# Minibinder substitutions against a bacterial FMN reductase

A phenylalanine on a loop offers an aromatic landmark among the aliphatic and charged side chains of this binding site. The target is a bacterial NAD(P)H-dependent FMN reductase, and the starting design is an 82-residue minibinder that meets it with two helices. All structures and binding outcomes here are computed rather than measured.

Target sequence: MNILGLCGSLRAASFNTALLHAASRLMPAQTRLQIYTGLGDLPLFNPDLEPTAPGSVIRFRDAVAQADALLIASPEYAHGITGVMKNALDWLVSDERFAFKPVAVLNASPRAQHADAALREVLRTMSARLIEPASLTVPVLGSGLDAEGMVHSPEISQRLSEALRQLLDAVRA

Starting binder sequence: MSILDILRKIRIILAMETLDVWDEIEEYRAKIEATKGNSPEAKKKRKEYEKEIKKLEKKKEKLKKELEAIIEITIEVKKALQ

Predicted structure:
């Protein structure tokens, strides 16, 4: 089983990036989480380009289509989802291979509730299959924890492992 | 133009209209946030914006159902052409 991780932050030190790495460490042996690194390479969405989508868009759409599910972590630094994440989702909206794809949302901060709510609404609007039991906020902002620390925190690792189990059960169903 | 090309064009149209409705809802939500206080005038304005949001939510749900139907048809047509 192949899960594709999307992070709405391009910062290497993002807590949401650390959440995705922790999730990768906690995946069962038959499941692989690959974190997509090309979101910053996507041009700004332009529907006039749809018939001849740029190569970066084709590669992104193909990666999403090949994944059994998406795991999205996106921090809020304003009152919405990041421009990088919204742009990526805009490129997916017309791809029938994205429709009904299982998606879970992870967030590193309870203060990101507006971005989390906005992201969930965009995903529902685009007909993704949002797996609510697999979607959670892990309050690690300000903790200083990296992915290794999250994996070894009993509280964080238990919550994250349960969310991953819920996602994988939804994919298998 | 193939049937799959036609279906793709329809998906793009419906998807863009759905996102436009969502943007309009977000504009009204911003207007509610900007309408401060508990005066009768402020409460009336917020209620008017909420009514507009309800209309737009119904339109969004209709568009979403149409988009999902076109997606399902696209999947079935692709299977039939294999």
């Amino acid at each position: 089983m192949n899960i594709l991780g999307l992070c709405g932050s391009l910062r290497a030190a993002s807590f949401n990036t650390a959440l995705l790495h922790a999730a990768s460490r906690l995946m069962p042996a038959q499941t692989r989480l690959q974190i997509y690194t090309g979101l910053g390479d996507l041009p700004l969405f332009n529907p006039d380009l749809e018939p001849t989508a740029p190569g970066s868009v084709i590669r992104f759409r193909d990666a999403v289509a090949q994944a059994d599910a998406l795991l999205i972590a996106s921090p809020e630094y304003a009152h919405g989802i990041t421009g990088v994440m919204k742009n990526a989702l805009d490129w997916l909206v017309s791809d029938e291979r994205f429709a009904f794809k299982p998606v879970a949302v992870l967030n590193a901060s309870p203060r990101a509730q507006h971005a989390d709510a906005a992201l969930r609404e965009v995903l529902r609007t685009m007909s993704a299959r949002l797996i609510e039991p697999a979607s959670l906020t892990v309050p690690v902002l300000g903790s200083g924890l990296d992915a290794e620390g999250m994996v070894h925190s009993p509280e964080i690792s238990q919550r994250l492992s349960e969310a991953l189990r819920q996602l994988l059960d939804a994919v298998r169903a | 133009m193939s049937i799959l090309d036609i279906l793709r064009k329809i998906r793009i149209i419906l998807a863009m209209e759905t996102l436009d409705v969502w943007d309009e809802i977000e504009e009204y939500r911003a207007k509610i946030e900007a309408t401060k206080g508990n005066s009768p005038e402020a409460k009336k304005k917020r209620k008017e914006y909420e009514k507009e949001i309800k209309k737009l939510e119904k339109k969004k749900e209709k568009l979403k159902k149409e988009l999902e139907a076109i997606i399902e048809i696209t999947i079935e047509v692709k299977k039939a052409l294999q």

The landmark is target Phe100. Substitutions always refer to the binder, and each variant is made from and compared with the baseline, the best design up to that point.

## 1. p.Glu68Arg

As a result of p.Glu68Arg, predicted affinity is neither gained nor lost. Glu68, on binder helix 2, rests against target Phe100 and hydrogen-bonds to target Ser127. The variant cannot be placed reliably on the target, so contacts do not explain why the charge reversal is tolerated. Glu68 stays.

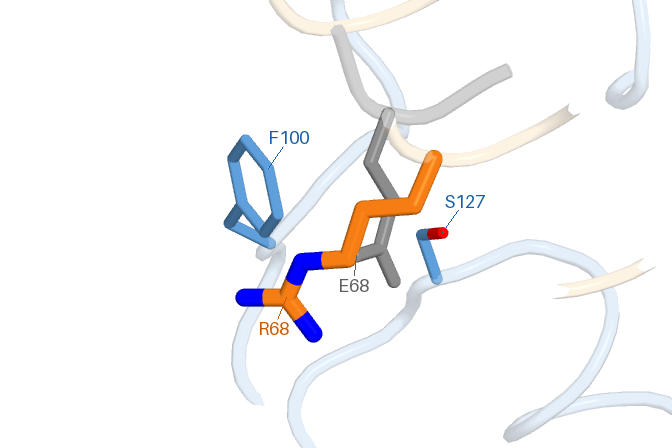
p.Glu68Arg is shown with the old side chain in gray, the new one in orange, and target Phe100 and Ser127 in blue. Only one of the repeated predictions is pictured each time, with dashes for its possible hydrogen bonds; the text goes by what most predictions agree on, which may be fewer bonds.

## 2. p.Ala15Ser/p.Glu72Asp

Together, p.Ala15Ser/p.Glu72Asp render the binder less sticky in the prediction. Binder Ala15, on helix 1, touches target Val93, while binder Glu72, on helix 2, touches target Phe100. A hydroxyl beside valine or a shorter acid could each weaken packing, but the new arrangement is uncertain and neither substitution is isolated. Both are dropped.

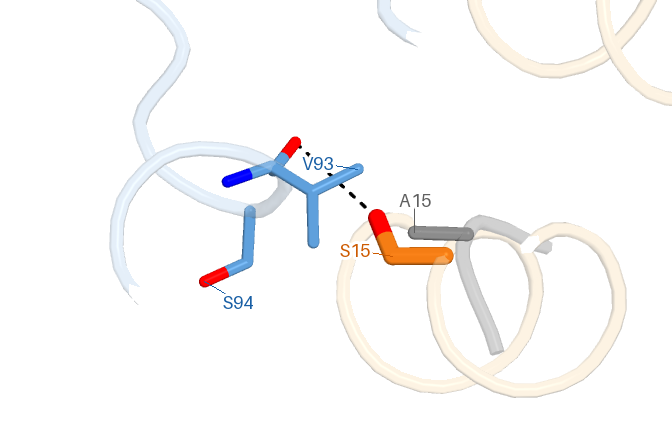
p.Ala15Ser is shown with target Val93 and Ser94.

## 3. p.Lys64Glu

The computed effect of p.Lys64Glu on binding is negative. Lys64, on binder helix 2, hydrogen-bonds to the backbone of target Arg124. No dependable geometry emerges for the variant, although glutamate's inability to donate that bond may contribute. Lys64 remains.

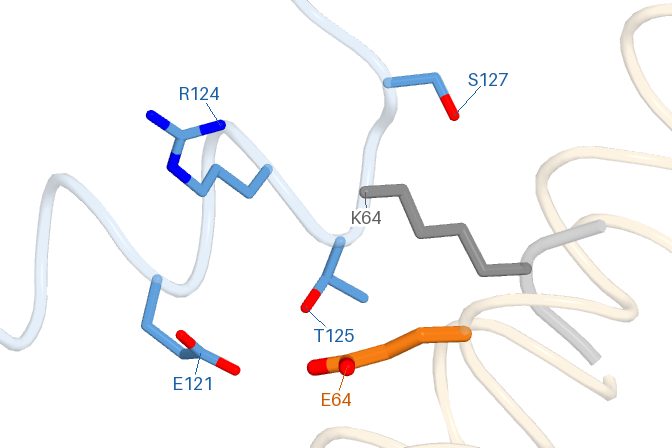
p.Lys64Glu appears with target Glu121, Arg124, Thr125 and Ser127.

## 4. p.Ile12Val

With p.Ile12Val, the binder is predicted to grip the target better. On helix 1, isoleucine touches target Glu50 and Ser94, whereas the smaller valine keeps only Glu50. Elsewhere, binder Trp22 gains contact with target Lys86. Trimming the side chain may let the helix settle more favorably. Val12 enters the baseline.

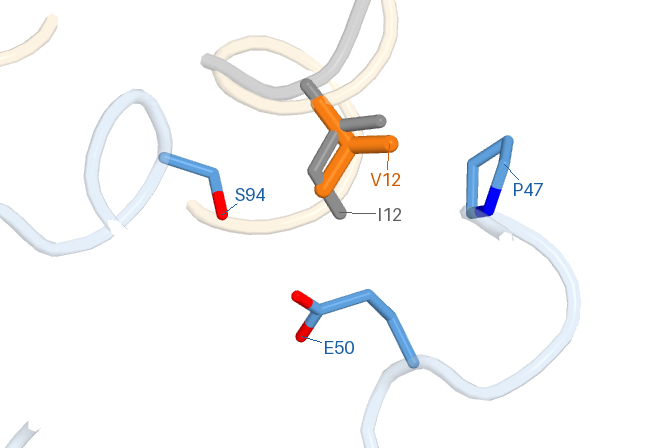
p.Ile12Val is drawn with target Pro47, Glu50 and Ser94.

## 5. p.Ile71Phe

In the p.Ile71Phe variant, modelled recognition of the target improves over the baseline. Ile71, on binder helix 2, reaches only target Ala99, while phenylalanine spreads across target Ser94, Asp95, Glu96, Ala99 and Phe100. The broad ring probably covers this loop better than a branched side chain can. Binder Ala15, Leu19 and Trp22 also gain contacts with target Ser94, Val93 and Thr125, respectively. Phe71 is carried forward.

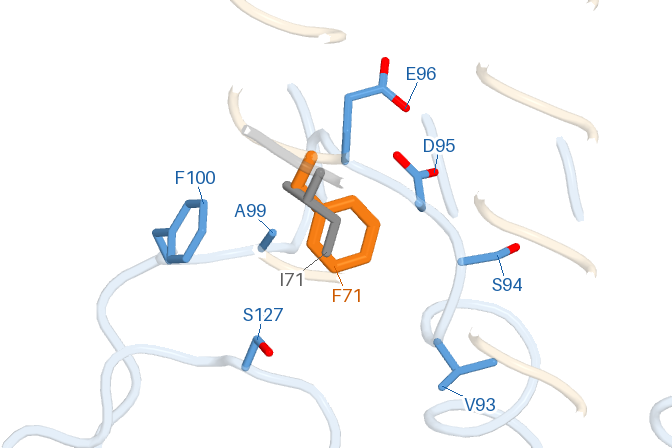
p.Ile71Phe is shown with target residues including Ser94, Asp95, Glu96, Ala99 and Phe100.

## 6. p.Leu19Met

The p.Leu19Met variant is expected to bind the target better. Leucine, on helix 1, touches target Phe45 and Val93. Methionine keeps Val93 and trades Phe45 for target Val122 and Met126, suggesting that a longer, flexible chain reaches further into this hydrophobic patch. Binder Trp22 adds contacts with target Ile81 and Ala118, and binder Asp23 forms a salt bridge with target Lys86. Met19 is kept.

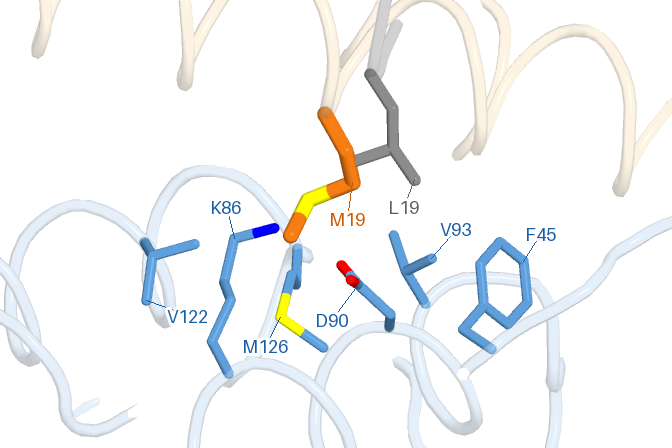
p.Leu19Met appears with target Phe45, Lys86, Asp90, Val93, Val122 and Met126.

## 7. p.Ala15Gly/p.Trp22Phe

As a result of p.Ala15Gly/p.Trp22Phe, a large gain in affinity is predicted. Both helix 1 residues shrink. Alanine rests on target Val93 and Ser94, whereas glycine only grazes Val93. Phenylalanine retains tryptophan's contacts with target Ile81, Lys86, Glu121 and Val122 but gives up Ala118 and Thr125.

Binder Met19 now reaches target Leu89 and Asp90, and binder Arg11 lies against target Ser94, while binder Glu72 slips from target Phe100. Less bulk may let helix 1 seat more closely, though neither substitution can be credited alone. Both join the baseline.

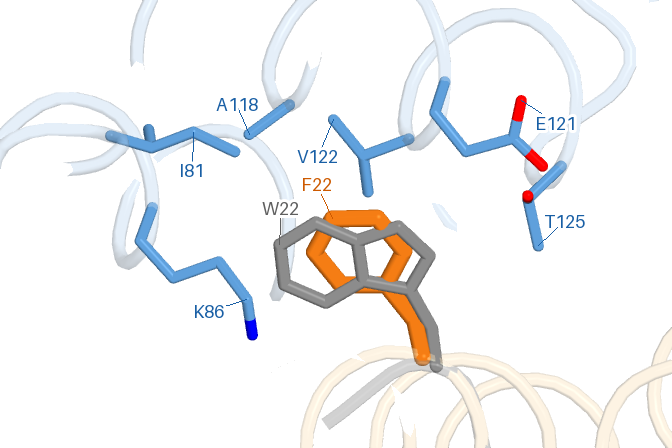
p.Trp22Phe is drawn with target Ile81, Lys86, Ala118, Glu121, Val122 and Thr125.

## 8. p.Arg8Ser

In the model, p.Arg8Ser leaves the binder no more or less sticky. Arg8, on binder helix 1, leans on target Pro51, while serine makes no lasting contact. That packing therefore seems to contribute little. The baseline is unchanged.

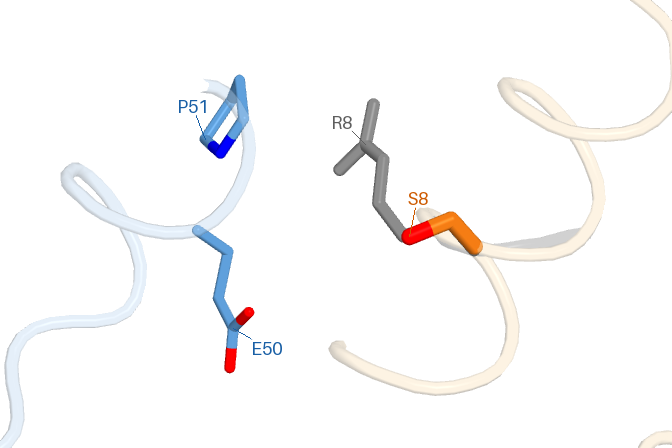
p.Arg8Ser is shown with target Glu50 and Pro51.

## 9. p.Glu72Gln

The predicted effect of p.Glu72Gln on binding is neutral. Acid and amide alike only brush target Phe100, so the charge at this helix 2 position appears unimportant in the current baseline. Glu72 stays.

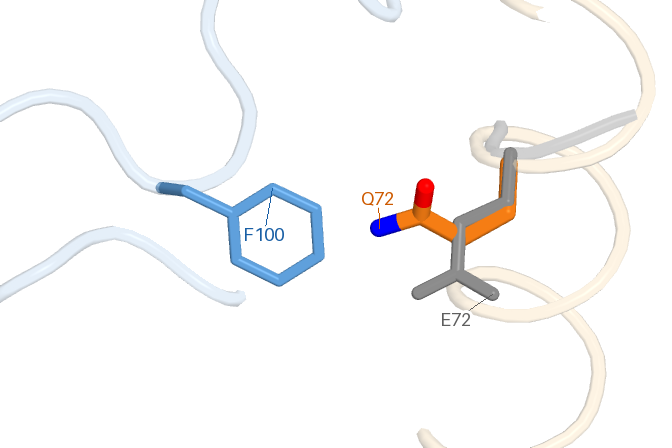
p.Glu72Gln appears with target Phe100.

## 10. p.Lys64Tyr

With p.Lys64Tyr, the binder's modelled grip is worse. Lysine bonds to the target Arg124 backbone and touches target Ser127, whereas tyrosine lies against target Arg124 and Thr125 without that bond. Binder Glu68 also loses its hydrogen bond and packing with Ser127. Binder Phe71 shifts from target Asp95 toward Phe100 and Ser127, and binder Thr18 meets Thr125. The new packing apparently fails to repay the disrupted polar network, and Lys64 remains.

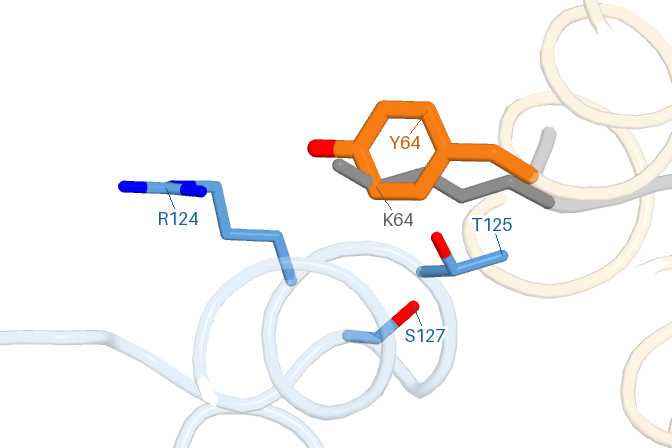
p.Lys64Tyr is drawn with target Arg124, Thr125 and Ser127.

## 11. p.Leu67Asp

In the p.Leu67Asp variant, predicted recognition is far poorer than in the baseline. Leu67, on binder helix 2, only skims target Val93, and the variant has no trustworthy placement, so direct contacts do not explain so large a loss. Aspartate may put a charge in nonpolar surroundings or unsettle the binder's helices. Leu67 is retained.

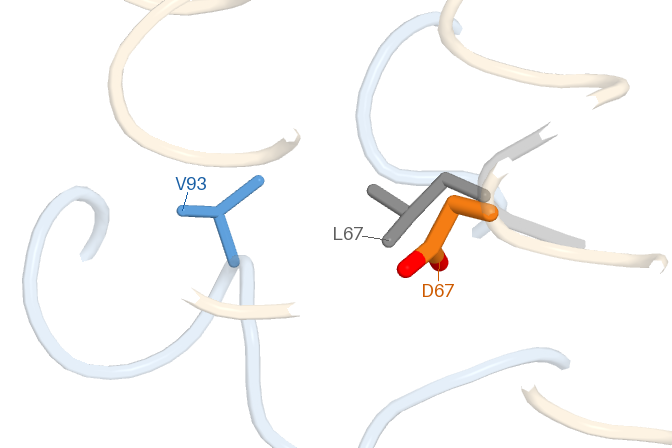
p.Leu67Asp is shown with target Val93, with the variant overlaid on the earlier design's pose.

## 12. p.Leu67Met

The p.Leu67Met variant is expected to bind about as well as the baseline. Methionine grazes target Val93, as leucine does, and also target Ser94. Binder Thr18 and Glu72 gain packing against target Thr125 and Phe100, respectively, without evident benefit. Compared with aspartate, this suggests that nonpolar character matters more here than exact shape. Leu67 stays.

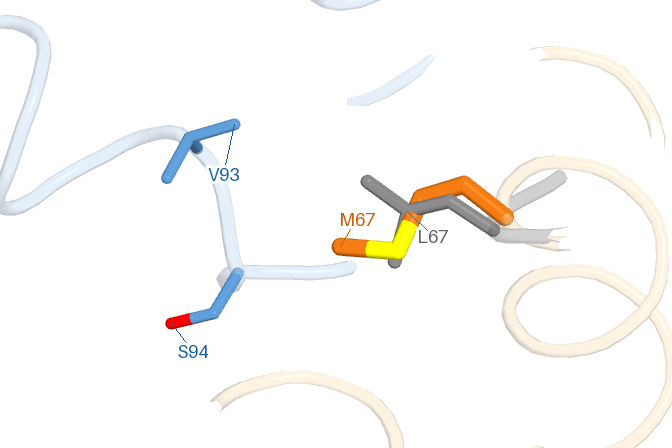
p.Leu67Met appears with target Val93 and Ser94.

## 13. p.Asp23Glu/p.Lys78Arg

As a result of p.Asp23Glu/p.Lys78Arg, computed affinity falls. The salt bridges survive, from position 23 on helix 1 to target Lys86 and from position 78 on helix 2 to target Glu96. Binder Glu23 adds packing against Lys86, as does binder Lys64 against target Thr125.

However, binder Met19 loses target Leu89 and Asp90, and binder Phe22 loses target Ile81. The longer charged side chains may nudge helix 1 out of place, but their separate effects are unknown. Neither is kept.

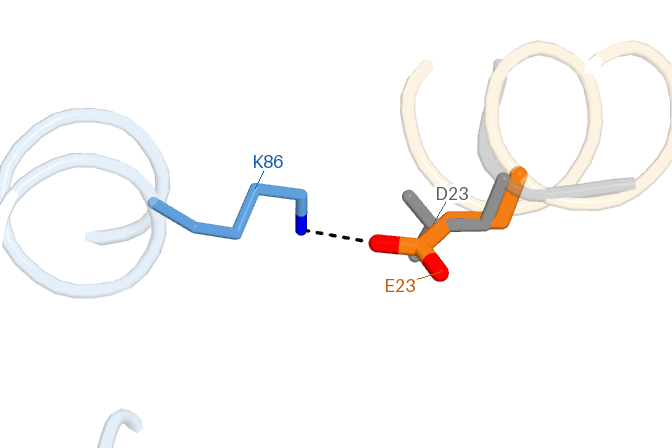
p.Asp23Glu is drawn with target Lys86.

## 14. p.Glu26Met/p.Glu68Ser

The p.Glu26Met/p.Glu68Ser pair leaves predicted stickiness about the same. On helix 1, Glu26 hardly reaches target Ala118, and methionine only brushes Ala118 and Glu121. On helix 2, serine gives up Glu68's hydrogen bond to target Ser127 and most of its contact with that residue and target Phe100.

Binder Lys64 loses its bond to target Arg124, but it and binder Thr18 gain contact with target Thr125, and binder Arg29 forms a salt bridge with target Glu121. Gains and losses may cancel. The baseline stands.

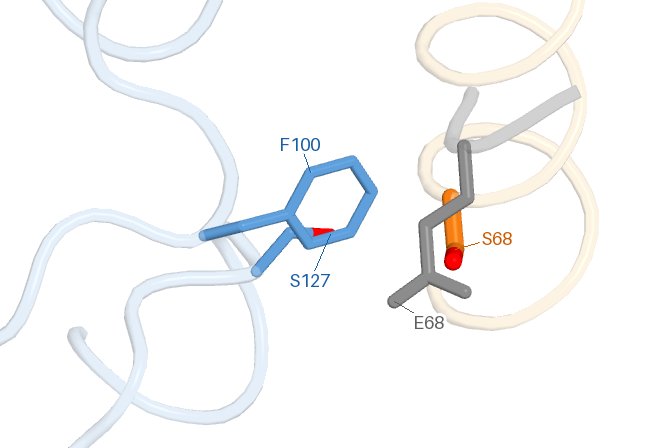
p.Glu68Ser is shown with target Phe100 and Ser127.

## 15. p.Arg8His

The modelled effect of p.Arg8His on binding is neutral. Histidine keeps arginine's contact with target Pro51 and adds packing and a hydrogen bond with target Glu50. A bond near the interface edge may do little more than replace one to water, consistent with the tolerance of serine here. Arg8 remains.

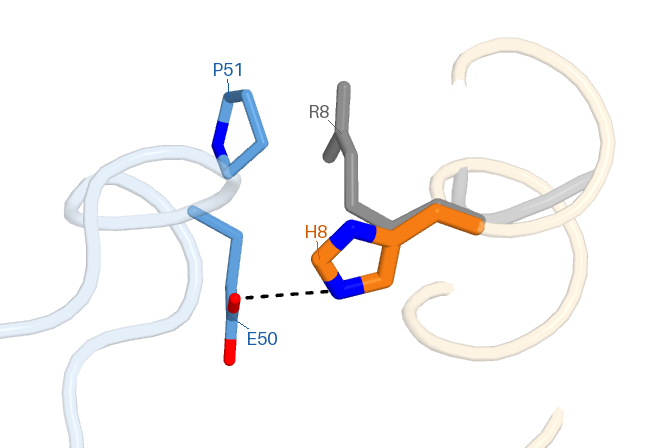
p.Arg8His appears with target Glu50 and Pro51.

## 16. p.Glu68Trp

With p.Glu68Trp, the binder is predicted to grip the target worse. Tryptophan still touches target Phe100 and Ser127 but lacks glutamate's hydrogen bond. Binder Lys64 loses its bond to target Arg124 and, with binder Thr18, meets target Thr125. Binder Phe71 trades target Asp95 for Phe100.

The serine-containing variant loses the same hydrogen bonds without a net penalty, and flexible arginine is tolerated, so rigid bulk may be the problem. Glu68 stays.

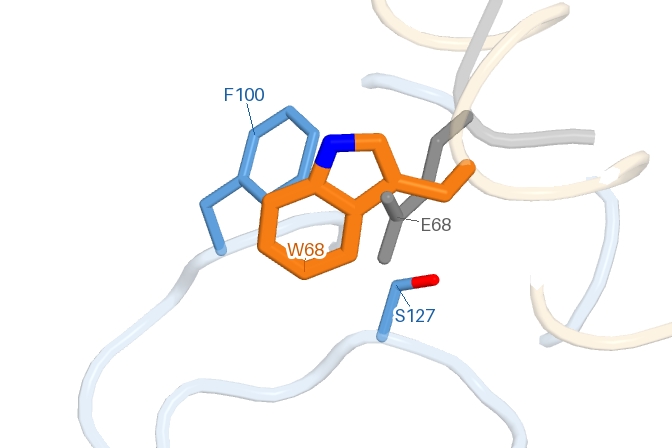
p.Glu68Trp is drawn with target Phe100 and Ser127.

## 17. p.Thr18Ser

In the p.Thr18Ser variant, computed recognition roughly equals that of the baseline. Either side chain on helix 1 makes only glancing contact with target Thr125, so threonine's methyl group seems dispensable. Thr18 is retained.

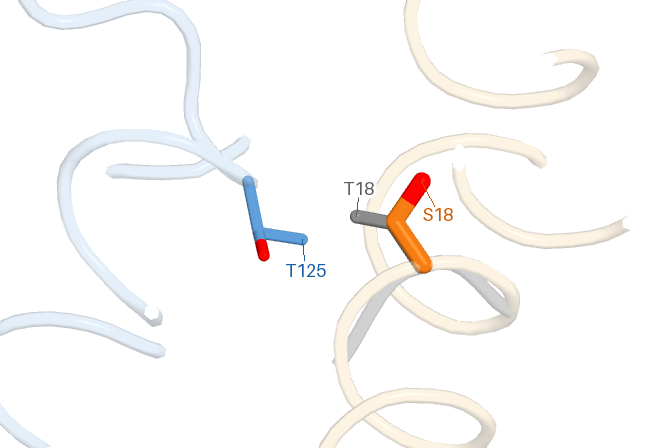
p.Thr18Ser is shown with target Thr125.

## The final design and the target's preferences

The best design is variant 7, which carries p.Ile12Val/p.Ala15Gly/p.Leu19Met/p.Trp22Phe/p.Ile71Phe. It is predicted to bind far better than the starting design, and its interface is modelled with confidence.

Final binder sequence: MSILDILRKIRVILGMETMDVFDEIEEYRAKIEATKGNSPEAKKKRKEYEKEIKKLEKKKEKLKKELEAIFEITIEVKKALQ

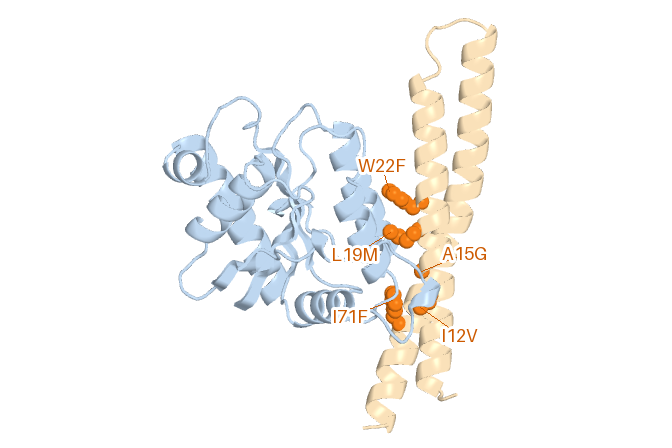
The final complex has the target in pale blue, the binder in pale orange, and side chains that differ from the start as orange spheres.

On binder helix 1, the predictions favor a flexible, nonpolar Met19 against target Leu89, Val93, Val122 and Met126. They also favor modest bulk around it: Val12, and Gly15 together with Phe22, whose ring meets target Ile81 and Val122. On helix 2, they favor an aromatic Phe71 across the target loop from Ser94 to Ala99, and a nonpolar leucine or methionine at position 67.

Around this core, the favored design keeps Lys64 bonded to the target Arg124 backbone. Its salt bridges join binder Asp23 to target Lys86, binder Lys60 to target Glu121, and binder Arg11 and Lys78 to target Glu96, although their individual worth is untested. Binder positions 8 and 18 tolerate the substitutions tried, and position 72 accepts glutamine.

The predictions argue most strongly against aspartate at binder position 67. They also disfavor glutamate or tyrosine at 64, tryptophan at 68, and the seemingly conservative pairs p.Ala15Ser/p.Glu72Asp and p.Asp23Glu/p.Lys78Arg.